# A minibinder against Cloeon dipterum poly [ADP-ribose] polymerase

The binder covered a strand near the N-terminus of the target chain, the loop leading into it, and a neighbouring patch of helix. This surface mixed hydrophobic and charged side chains. The target was poly [ADP-ribose] polymerase from Cloeon dipterum, and the sequence used may represent a single domain.

Target sequence: MRCDEKMSILEALAESDPEYVKLVRDMRQSIVDHDGSIPLSDYEDIKIERVVNRELEARHKSMIELLKMEMSRTEAERAPVLQLYHGSPFALEIAMNGFKADFIAIHSLFGEGIYFSSLSSKSNQYAWGNNFGTCPKHRDRACIVCPRRMLVCRCYMGKPFVPIRTNQPVPAGFHSVIAEPKNVPGLRYPEFVVLNTAQALPRYLITYKIKP

Starting binder, 64 residues: MDIELIRIGNDEMPIYSLRARSGKGVTILIQFSAFDDNGKEMTPAEVLARAEKLKRKAVAEYES

The two are predicted to dock like this:
Amino acid sequence: MRCDEKMSILEALAESDPEYVKLVRDMRQSIVDHDGSIPLSDYEDIKIERVVNRELEARHKSMIELLKMEMSRTEAERAPVLQLYHGSPFALEIAMNGFKADFIAIHSLFGEGIYFSSLSSKSNQYAWGNNFGTCPKHRDRACIVCPRRMLVCRCYMGKPFVPIRTNQPVPAGFHSVIAEPKNVPGLRYPEFVVLNTAQALPRYLITYKIKP
Amino acid sequence: MDIELIRIGNDEMPIYSLRARSGKGVTILIQFSAFDDNGKEMTPAEVLARAEKLKRKAVAEYES
Repeated sequence: MRCDEKMSILEALAESDPEYVKLVRDMRQSIVDHDGSIPLSDYEDIKIERVVNRELEARHKSMIELLKMEMSRTEAERAPVLQLYHGSPFALEIAMNGFKADFIAIHSLFGEGIYFSSLSSKSNQYAWGNNFGTCPKHRDRACIVCPRRMLVCRCYMGKPFVPIRTNQPVPAGFHSVIAEPKNVPGLRYPEFVVLNTAQALPRYLITYKIKP
Repeated sequence: MDIELIRIGNDEMPIYSLRARSGKGVTILIQFSAFDDNGKEMTPAEVLARAEKLKRKAVAEYES
């Protein structure tokens, strides 16, 4: 395939598939309170598609091998591999083309990178972009009609940096940020940042609606 | 297989986006440049030929 050609395959999961059932359960069980944000008690009309993209898989593998060369054997053995959510109005484009430099957040609490969450409700806040984004048809941040999308991604964290405050510079030799509430004053929920686009591989595309 | 082909991008980097859906829940998503190897914009006939070739390649790779 030529370098200017991109291909991705989306395989729908049947609702009876154990993989679908587990993903929906995990998505529902990771709804938490976000104070005065989008009302959310449940998800509806959940469609899950497995993302198959051999080029993105190869880039992810190559990134992992590159990062392993920057770590000791012990560090590489301990490198976390996490399955995390990413909410974005560009979720379908990301499933097709992967994460690009355009998707790097520049002015965020834990530095430049691509942001992920272990909590589906956190990623849901970014379904229309930033905190001011609204649905395309109704200009409604809390829209229950327009379909939302989020990705479930395999994230290779490499050597993660664990900050003790926001806006802390990430030292050289680290490949990610894992920010935990126990370490960062004022942080309610964990945040995960990868510093290189190929560290995250889209695995599933979830199309859904919210129920307040 | 249902096929949708649209032109996206901008005048400096026009891109075609192809979506091919099967009745079996498989969707093939392909993007390719509107310019040929010589940097000239393809005609509609050339675009359709390119799209069909890439679709067949994608199906073959998926089924292998």

All structures and binding outcomes here were computational predictions, and none was measured. Each variant was built on the best design so far, called the baseline, and compared with it.

## Binder strand 3 and the helix

The first swap was Q31Y, in the binder's third strand. The starting design had no reliable placement on the target, so Q31 had no assignable partners. The variant ranked lower and was dropped. Its own placement was also uncertain, leaving no contacts to explain the result.

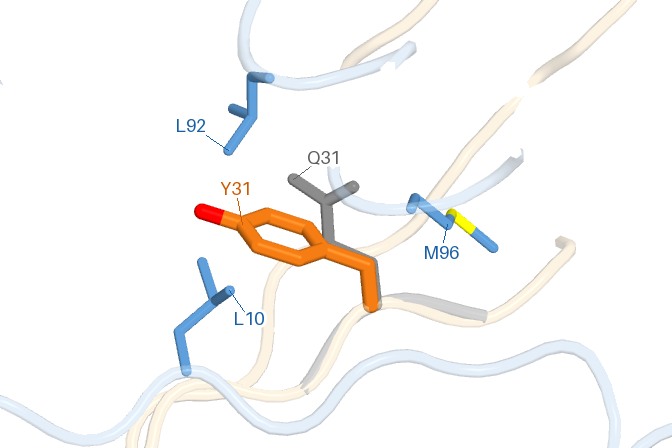
Q31Y near target L10, L92 and M96, with the old binder overlaid on the new pose, the old side chain in gray, the new one in orange and target residues in blue. The close-ups each come from a single predicted structure, whose polar contacts are dashed; the text follows the consensus of the predictions, so the two can differ.

L54I changed a leucine in the binder's helix, likewise without known partners. It came out behind in the prediction and gave no dependable pose. Isoleucine branches close to the backbone and generally suits helices less well than leucine, which may have contributed.

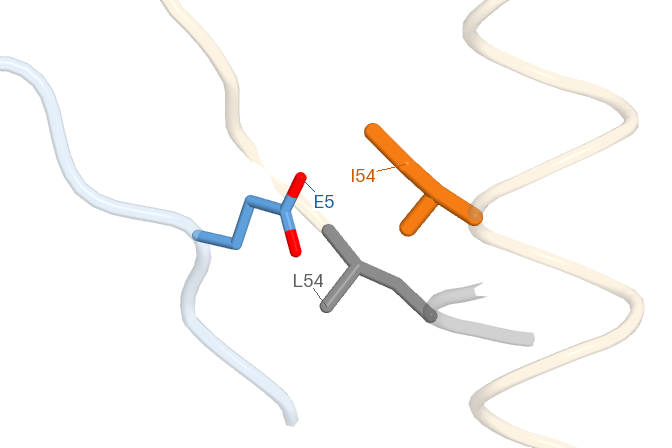
Binder swap L54I beside target E5.

G25A+F32Y+D37Q+S64R altered two positions in strand 3 and two in loops, none with established contacts. This combination ranked lower. The complex remained ill-defined, and the loss could not be traced to any one swap.

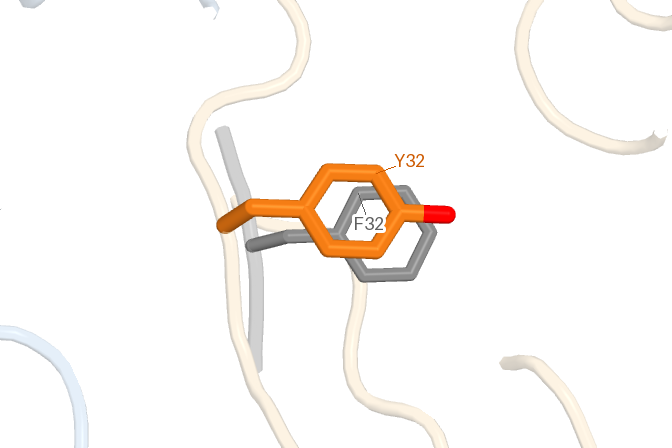
F32Y, with the old binder overlaid on the new pose and no target residue near enough to draw.

K55M replaced a helix lysine, whose contacts were also unknown, with an uncharged side chain of similar length. The variant ranked higher and became the baseline. M55 made no consistent contact with the target, so its effect was probably indirect, perhaps through better packing within the binder.

The binder now had a defined pose. Its strand 3 ran antiparallel to the target strand, with backbone hydrogen bonds joining binder G25, T27, L29 and Q31 to target A12, L10, S8 and K6, respectively.

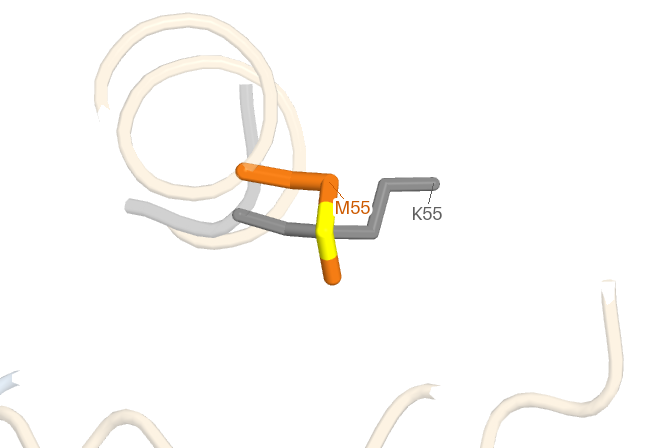
Binder swap K55M, with no target residue within drawing range.

## Packing along the target strand

A58P put proline into the binder's helix where alanine had rested against target M7. It ranked far lower than the K55M baseline, and the pose became unreliable. Proline lacks the backbone NH needed for helical hydrogen bonding, so it probably distorted this part of the helix.

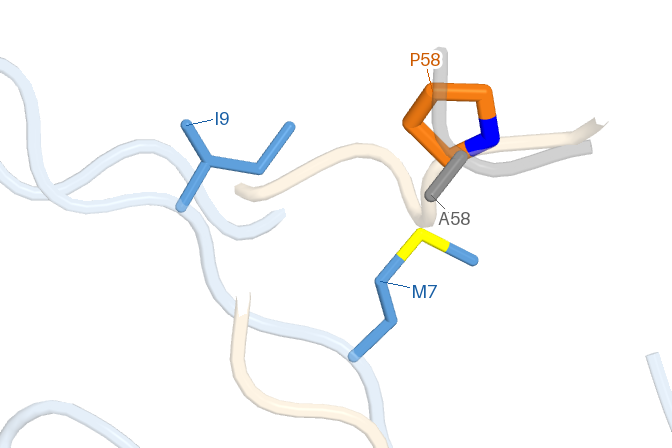
A58P near target M7 and I9, with the variant superimposed on the earlier pose.

L29F enlarged a central binder residue that paired with the backbone of target S8 and packed against target S8, L10 and M96. The prediction put this variant behind, with no trustworthy placement. A rigid aromatic ring may have fitted poorly where leucine sat between the target's strand and helix.

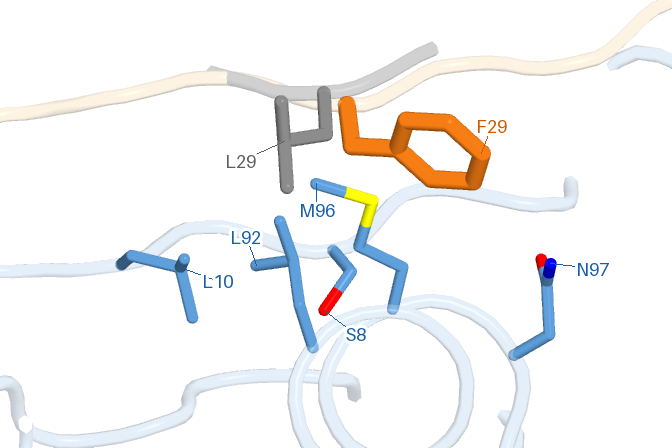
L29F among target S8, L10, L92, M96 and N97.

Next came F32H+L54A+A58M+E61Q. Binder L54 and A58 had leaned on target E5 and M7, respectively, while F32 only grazed target D4 and E5, and E61 grazed target M7. The variant came out far behind and could not be placed reliably. Lost packing at 54, crowding at 58 or a more polar residue at 32 could each have mattered, but their effects were not separated.

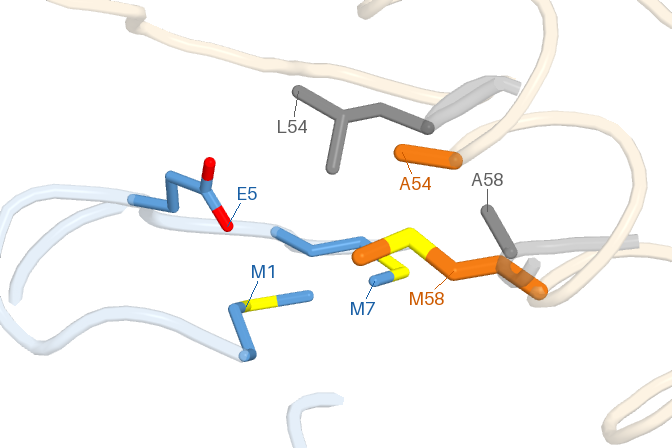
A58M and L54A near target M1, E5 and M7, with the variant overlaid on the earlier pose.

## The charged rim and outlying positions

R19K exchanged one positive side chain for another in binder strand 2, where arginine had no lasting contact with the target. The ranking was essentially unchanged, and the baseline kept R19. Lysine found no regular partner either, consistent with a conservative swap outside the interface.

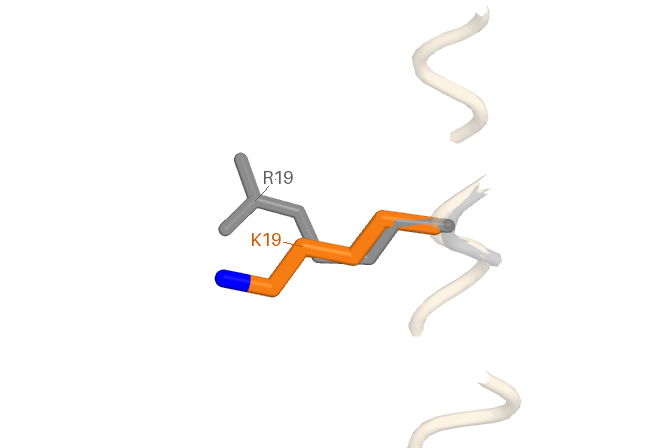
Binder swap R19K, with no target residue close enough to show.

Q31E+F32Y+R50H+Y62F spanned much of the site. Binder Q31 had paired with target K6 and lain against target M96, while F32 brushed target D4 and E5. Binder R50 had formed a salt bridge with target E5, close to the like-charged target R2, and binder Y62 had packed against target I9 and hydrogen-bonded to target E11.

This variant ranked far lower and had no dependable pose. Histidine would be unlikely to preserve the salt bridge, and phenylalanine lacks tyrosine's hydrogen-bonding hydroxyl, although neither swap was isolated as the cause.

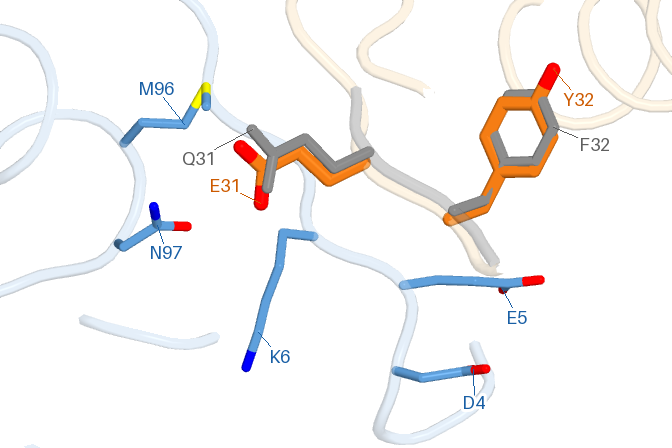
Q31E and F32Y near target D4, E5, K6, M96 and N97, with the variant superimposed on the earlier pose.

P44D replaced a proline near the start of the binder's helix that had no persistent target partner. It came out about level and was not carried forward. Aspartate did not engage the target either, and both residues generally suit a helix's first turn, which may explain the tolerance.

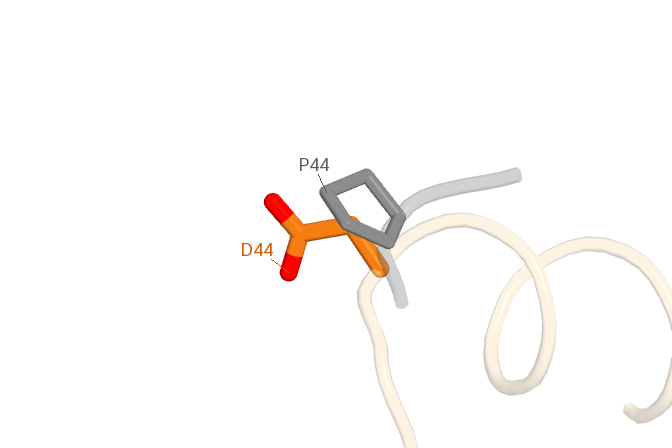
Binder swap P44D, with no target residue near enough to draw.

R50K changed the binder arginine that bridged to target E5 and sat near target R2. The prediction scarcely distinguished it from the baseline, so R50 stayed. Lysine retained the salt bridge and also packed against E5, while remaining close to R2. Either positive side chain apparently served here.

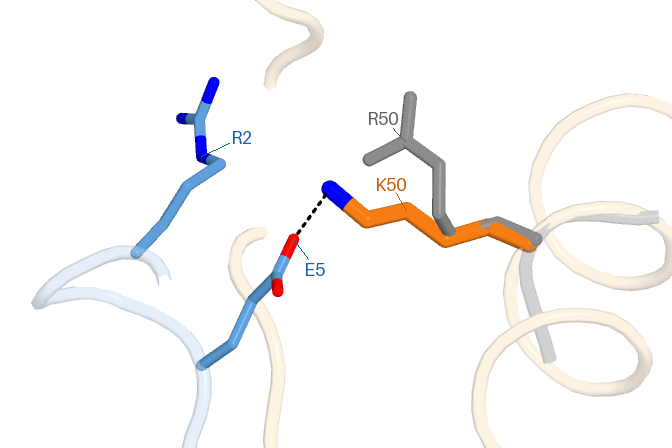
R50K beside target R2 and E5.

## The paired strand and its flanks

In Q31T+L54F+K57R+E61Q, the original glutamine had contacted target K6 and M96. On the binder's helix, L54 had rested on target E5 and K57 on target M1, with E61 just reaching target M7. The variant ranked lower, and its placement was uncertain. Threonine's shorter reach or phenylalanine's bulk might have disturbed the fit, but no single swap could be blamed.

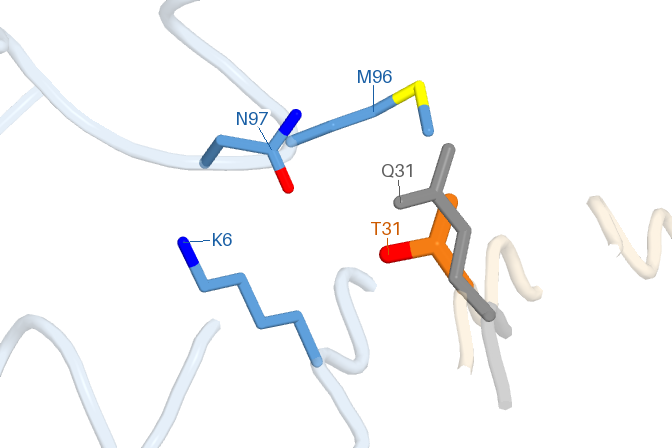
Q31T near target K6, M96 and N97.

T27F introduced a large ring at a binder position whose backbone had hydrogen-bonded to target L10. It fell behind in the prediction and gave no clear pose. Phenylalanine can make the same backbone bonds, so the likelier problem was accommodating its side chain beside the paired strands.

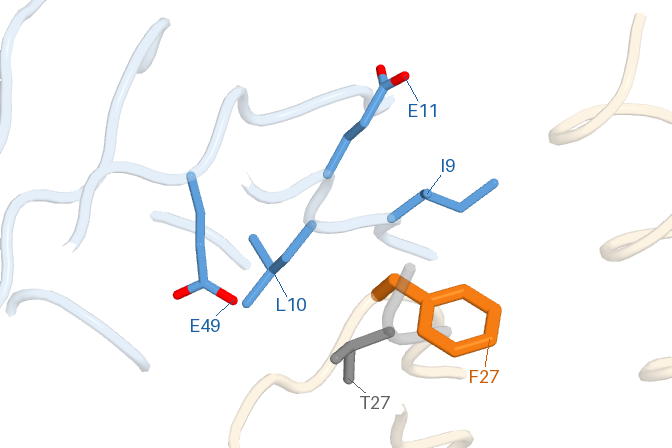
T27F near target I9, L10, E11 and E49, with the variant overlaid on the earlier pose.

G25M+Q31A+S33D+R50Y changed both ends of the paired segment as well as the helix. Binder G25 had paired with target A12, and Q31 had contacted target K6 and M96. Binder S33 had skimmed target D4, and R50 had bridged to target E5. The combination ranked lower, without a reliable pose. Possible causes included removing the positive partner for E5 and placing an acid near D4, though the other swaps could also have contributed.

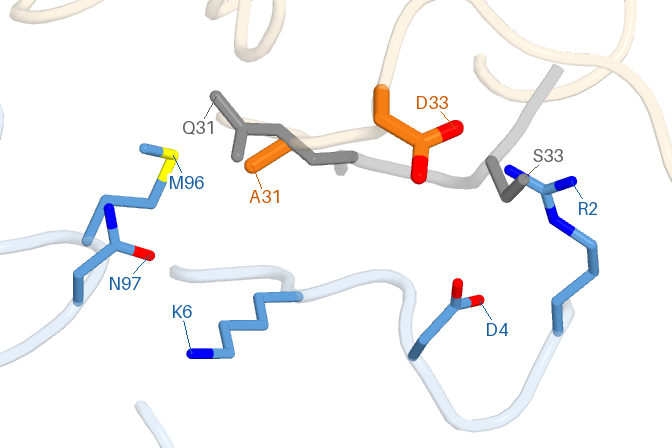
Q31A and S33D with target R2, D4, K6, M96 and N97.

D37E lengthened an acidic binder loop residue that had formed a salt bridge with target R2. It ranked about the same and was not adopted. Glutamate kept the bridge and added packing against R2, while binder K57 gained contact with target M7. The preserved charge may explain the level result, since the extra contacts brought no evident benefit.

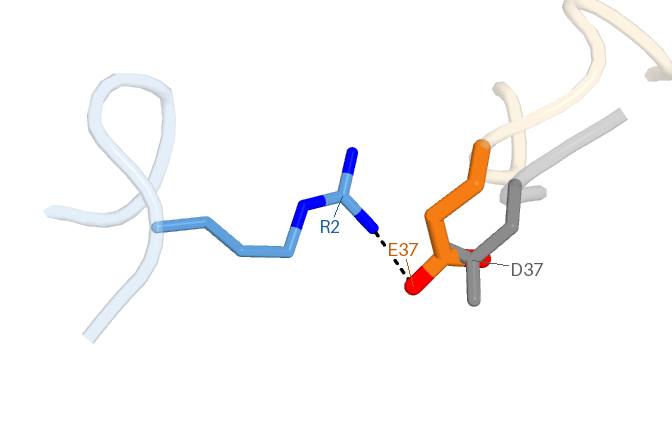
D37E beside target R2.

## The binder's sheet and the target helix

I8L+P14A+L18F+K24M altered binder strands 1, 2 and 3 at positions that had made no sustained contact with the target. The variant came out far ahead in the prediction, and all four swaps joined K55M in the baseline.

Binder L8 now packed against target E93, and M24 against target E11, while A14 and F18 had no regular target partners. Elsewhere, binder M13, T27 and I28 gained packing against target M96, L10 and M7, respectively, and A58 loosened its contact with target M7.

Leucine and methionine can lie along the nonpolar stem of a glutamate, which may have extended the interface. Removing a strand proline and enlarging residue 18 might also have improved the binder's sheet. Because the swaps arrived together, none could take the credit alone.

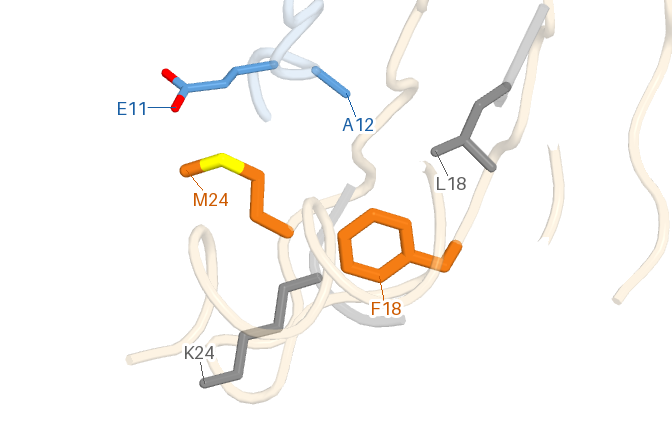
K24M and L18F, shown with target E11 and A12.

Q31Y was then tried on this baseline, where binder Q31 paired with target K6, packed against target M96 and hydrogen-bonded to target N97. It ranked far lower, and the pose was no longer dependable. Tyrosine had also lost ground in the starting design. Its ring may have been too bulky for a position where the slimmer glutamine could combine packing with hydrogen bonding.

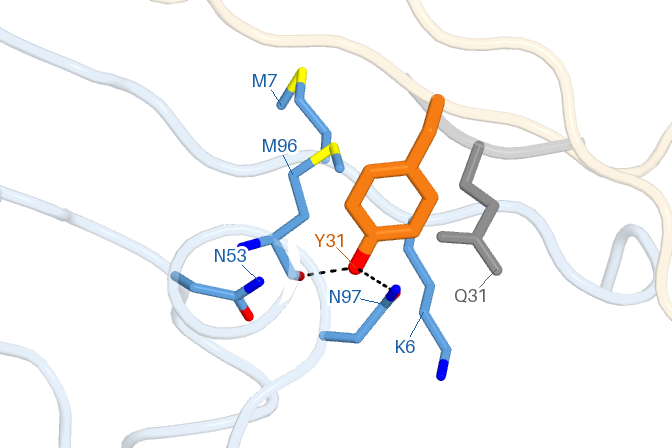
Q31Y among target K6, M7, N53, M96 and N97.

V26D+I28V+R50L+A58P involved strand 3 and the binder's helix. V26 had lightly touched target I9 and L10, and I28 had packed against target M7. Binder R50 had bridged to target E5 near target R2, and A58 had grazed target M7. The prediction placed this variant far behind, with no settled pose. A58P had been very damaging alone on an earlier baseline, making it a plausible contributor, but the new charge at 26, smaller residue at 28 and lost charge at 50 could all have added to the loss.

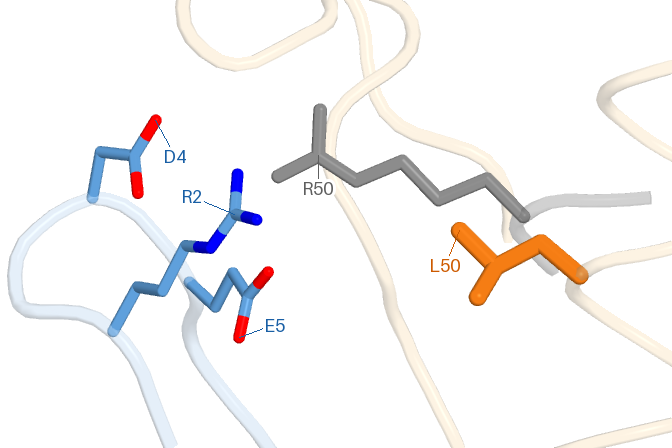
R50L near target R2, D4 and E5, with the variant superimposed on the earlier pose.

## The whole interface

The best design overall was I8L+P14A+L18F+K24M+K55M. It ranked far higher than the start, and its interface was predicted with confidence.

Final binder: MDIELIRLGNDEMAIYSFRARSGMGVTILIQFSAFDDNGKEMTPAEVLARAEKLMRKAVAEYES

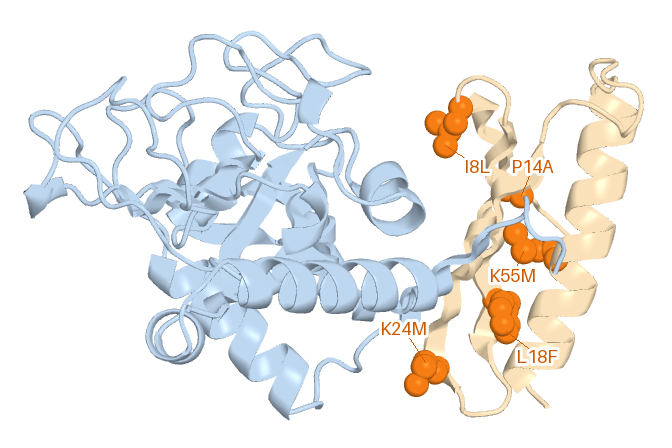
The final complex, with the target in pale blue, the binder in pale orange and side chains that differ from the start as orange spheres.

The predictions favored a binder that paired with the target's strand through the backbones of binder G25, T27, L29 and Q31, supported by medium-sized hydrophobic side chains. Binder L29 reached target S8, L10, L92 and M96, while I28 and I30 covered target M7, and M13 lay against target L92 and M96. At the margins, nonpolar binder L8 and M24 met target E93 and E11, and were favored as a set with A14 and F18. Methionine was preferred to lysine at binder position 55 despite having no stable target contact.

The favored design also kept glutamine at 31 to hydrogen-bond with target N97, tyrosine at 62 against target I9 and E11, and leucine at 54 against target E5. Arginine and lysine served about equally at binder position 50, opposite target E5, as did aspartate and glutamate at 37 on the earlier baseline.

The single swaps argued against aromatic rings at binder positions 27, 29 and 31, isoleucine at 54, and proline within the helix at 58. Tyrosine at 31 and proline at 58 carried the largest predicted penalties among them.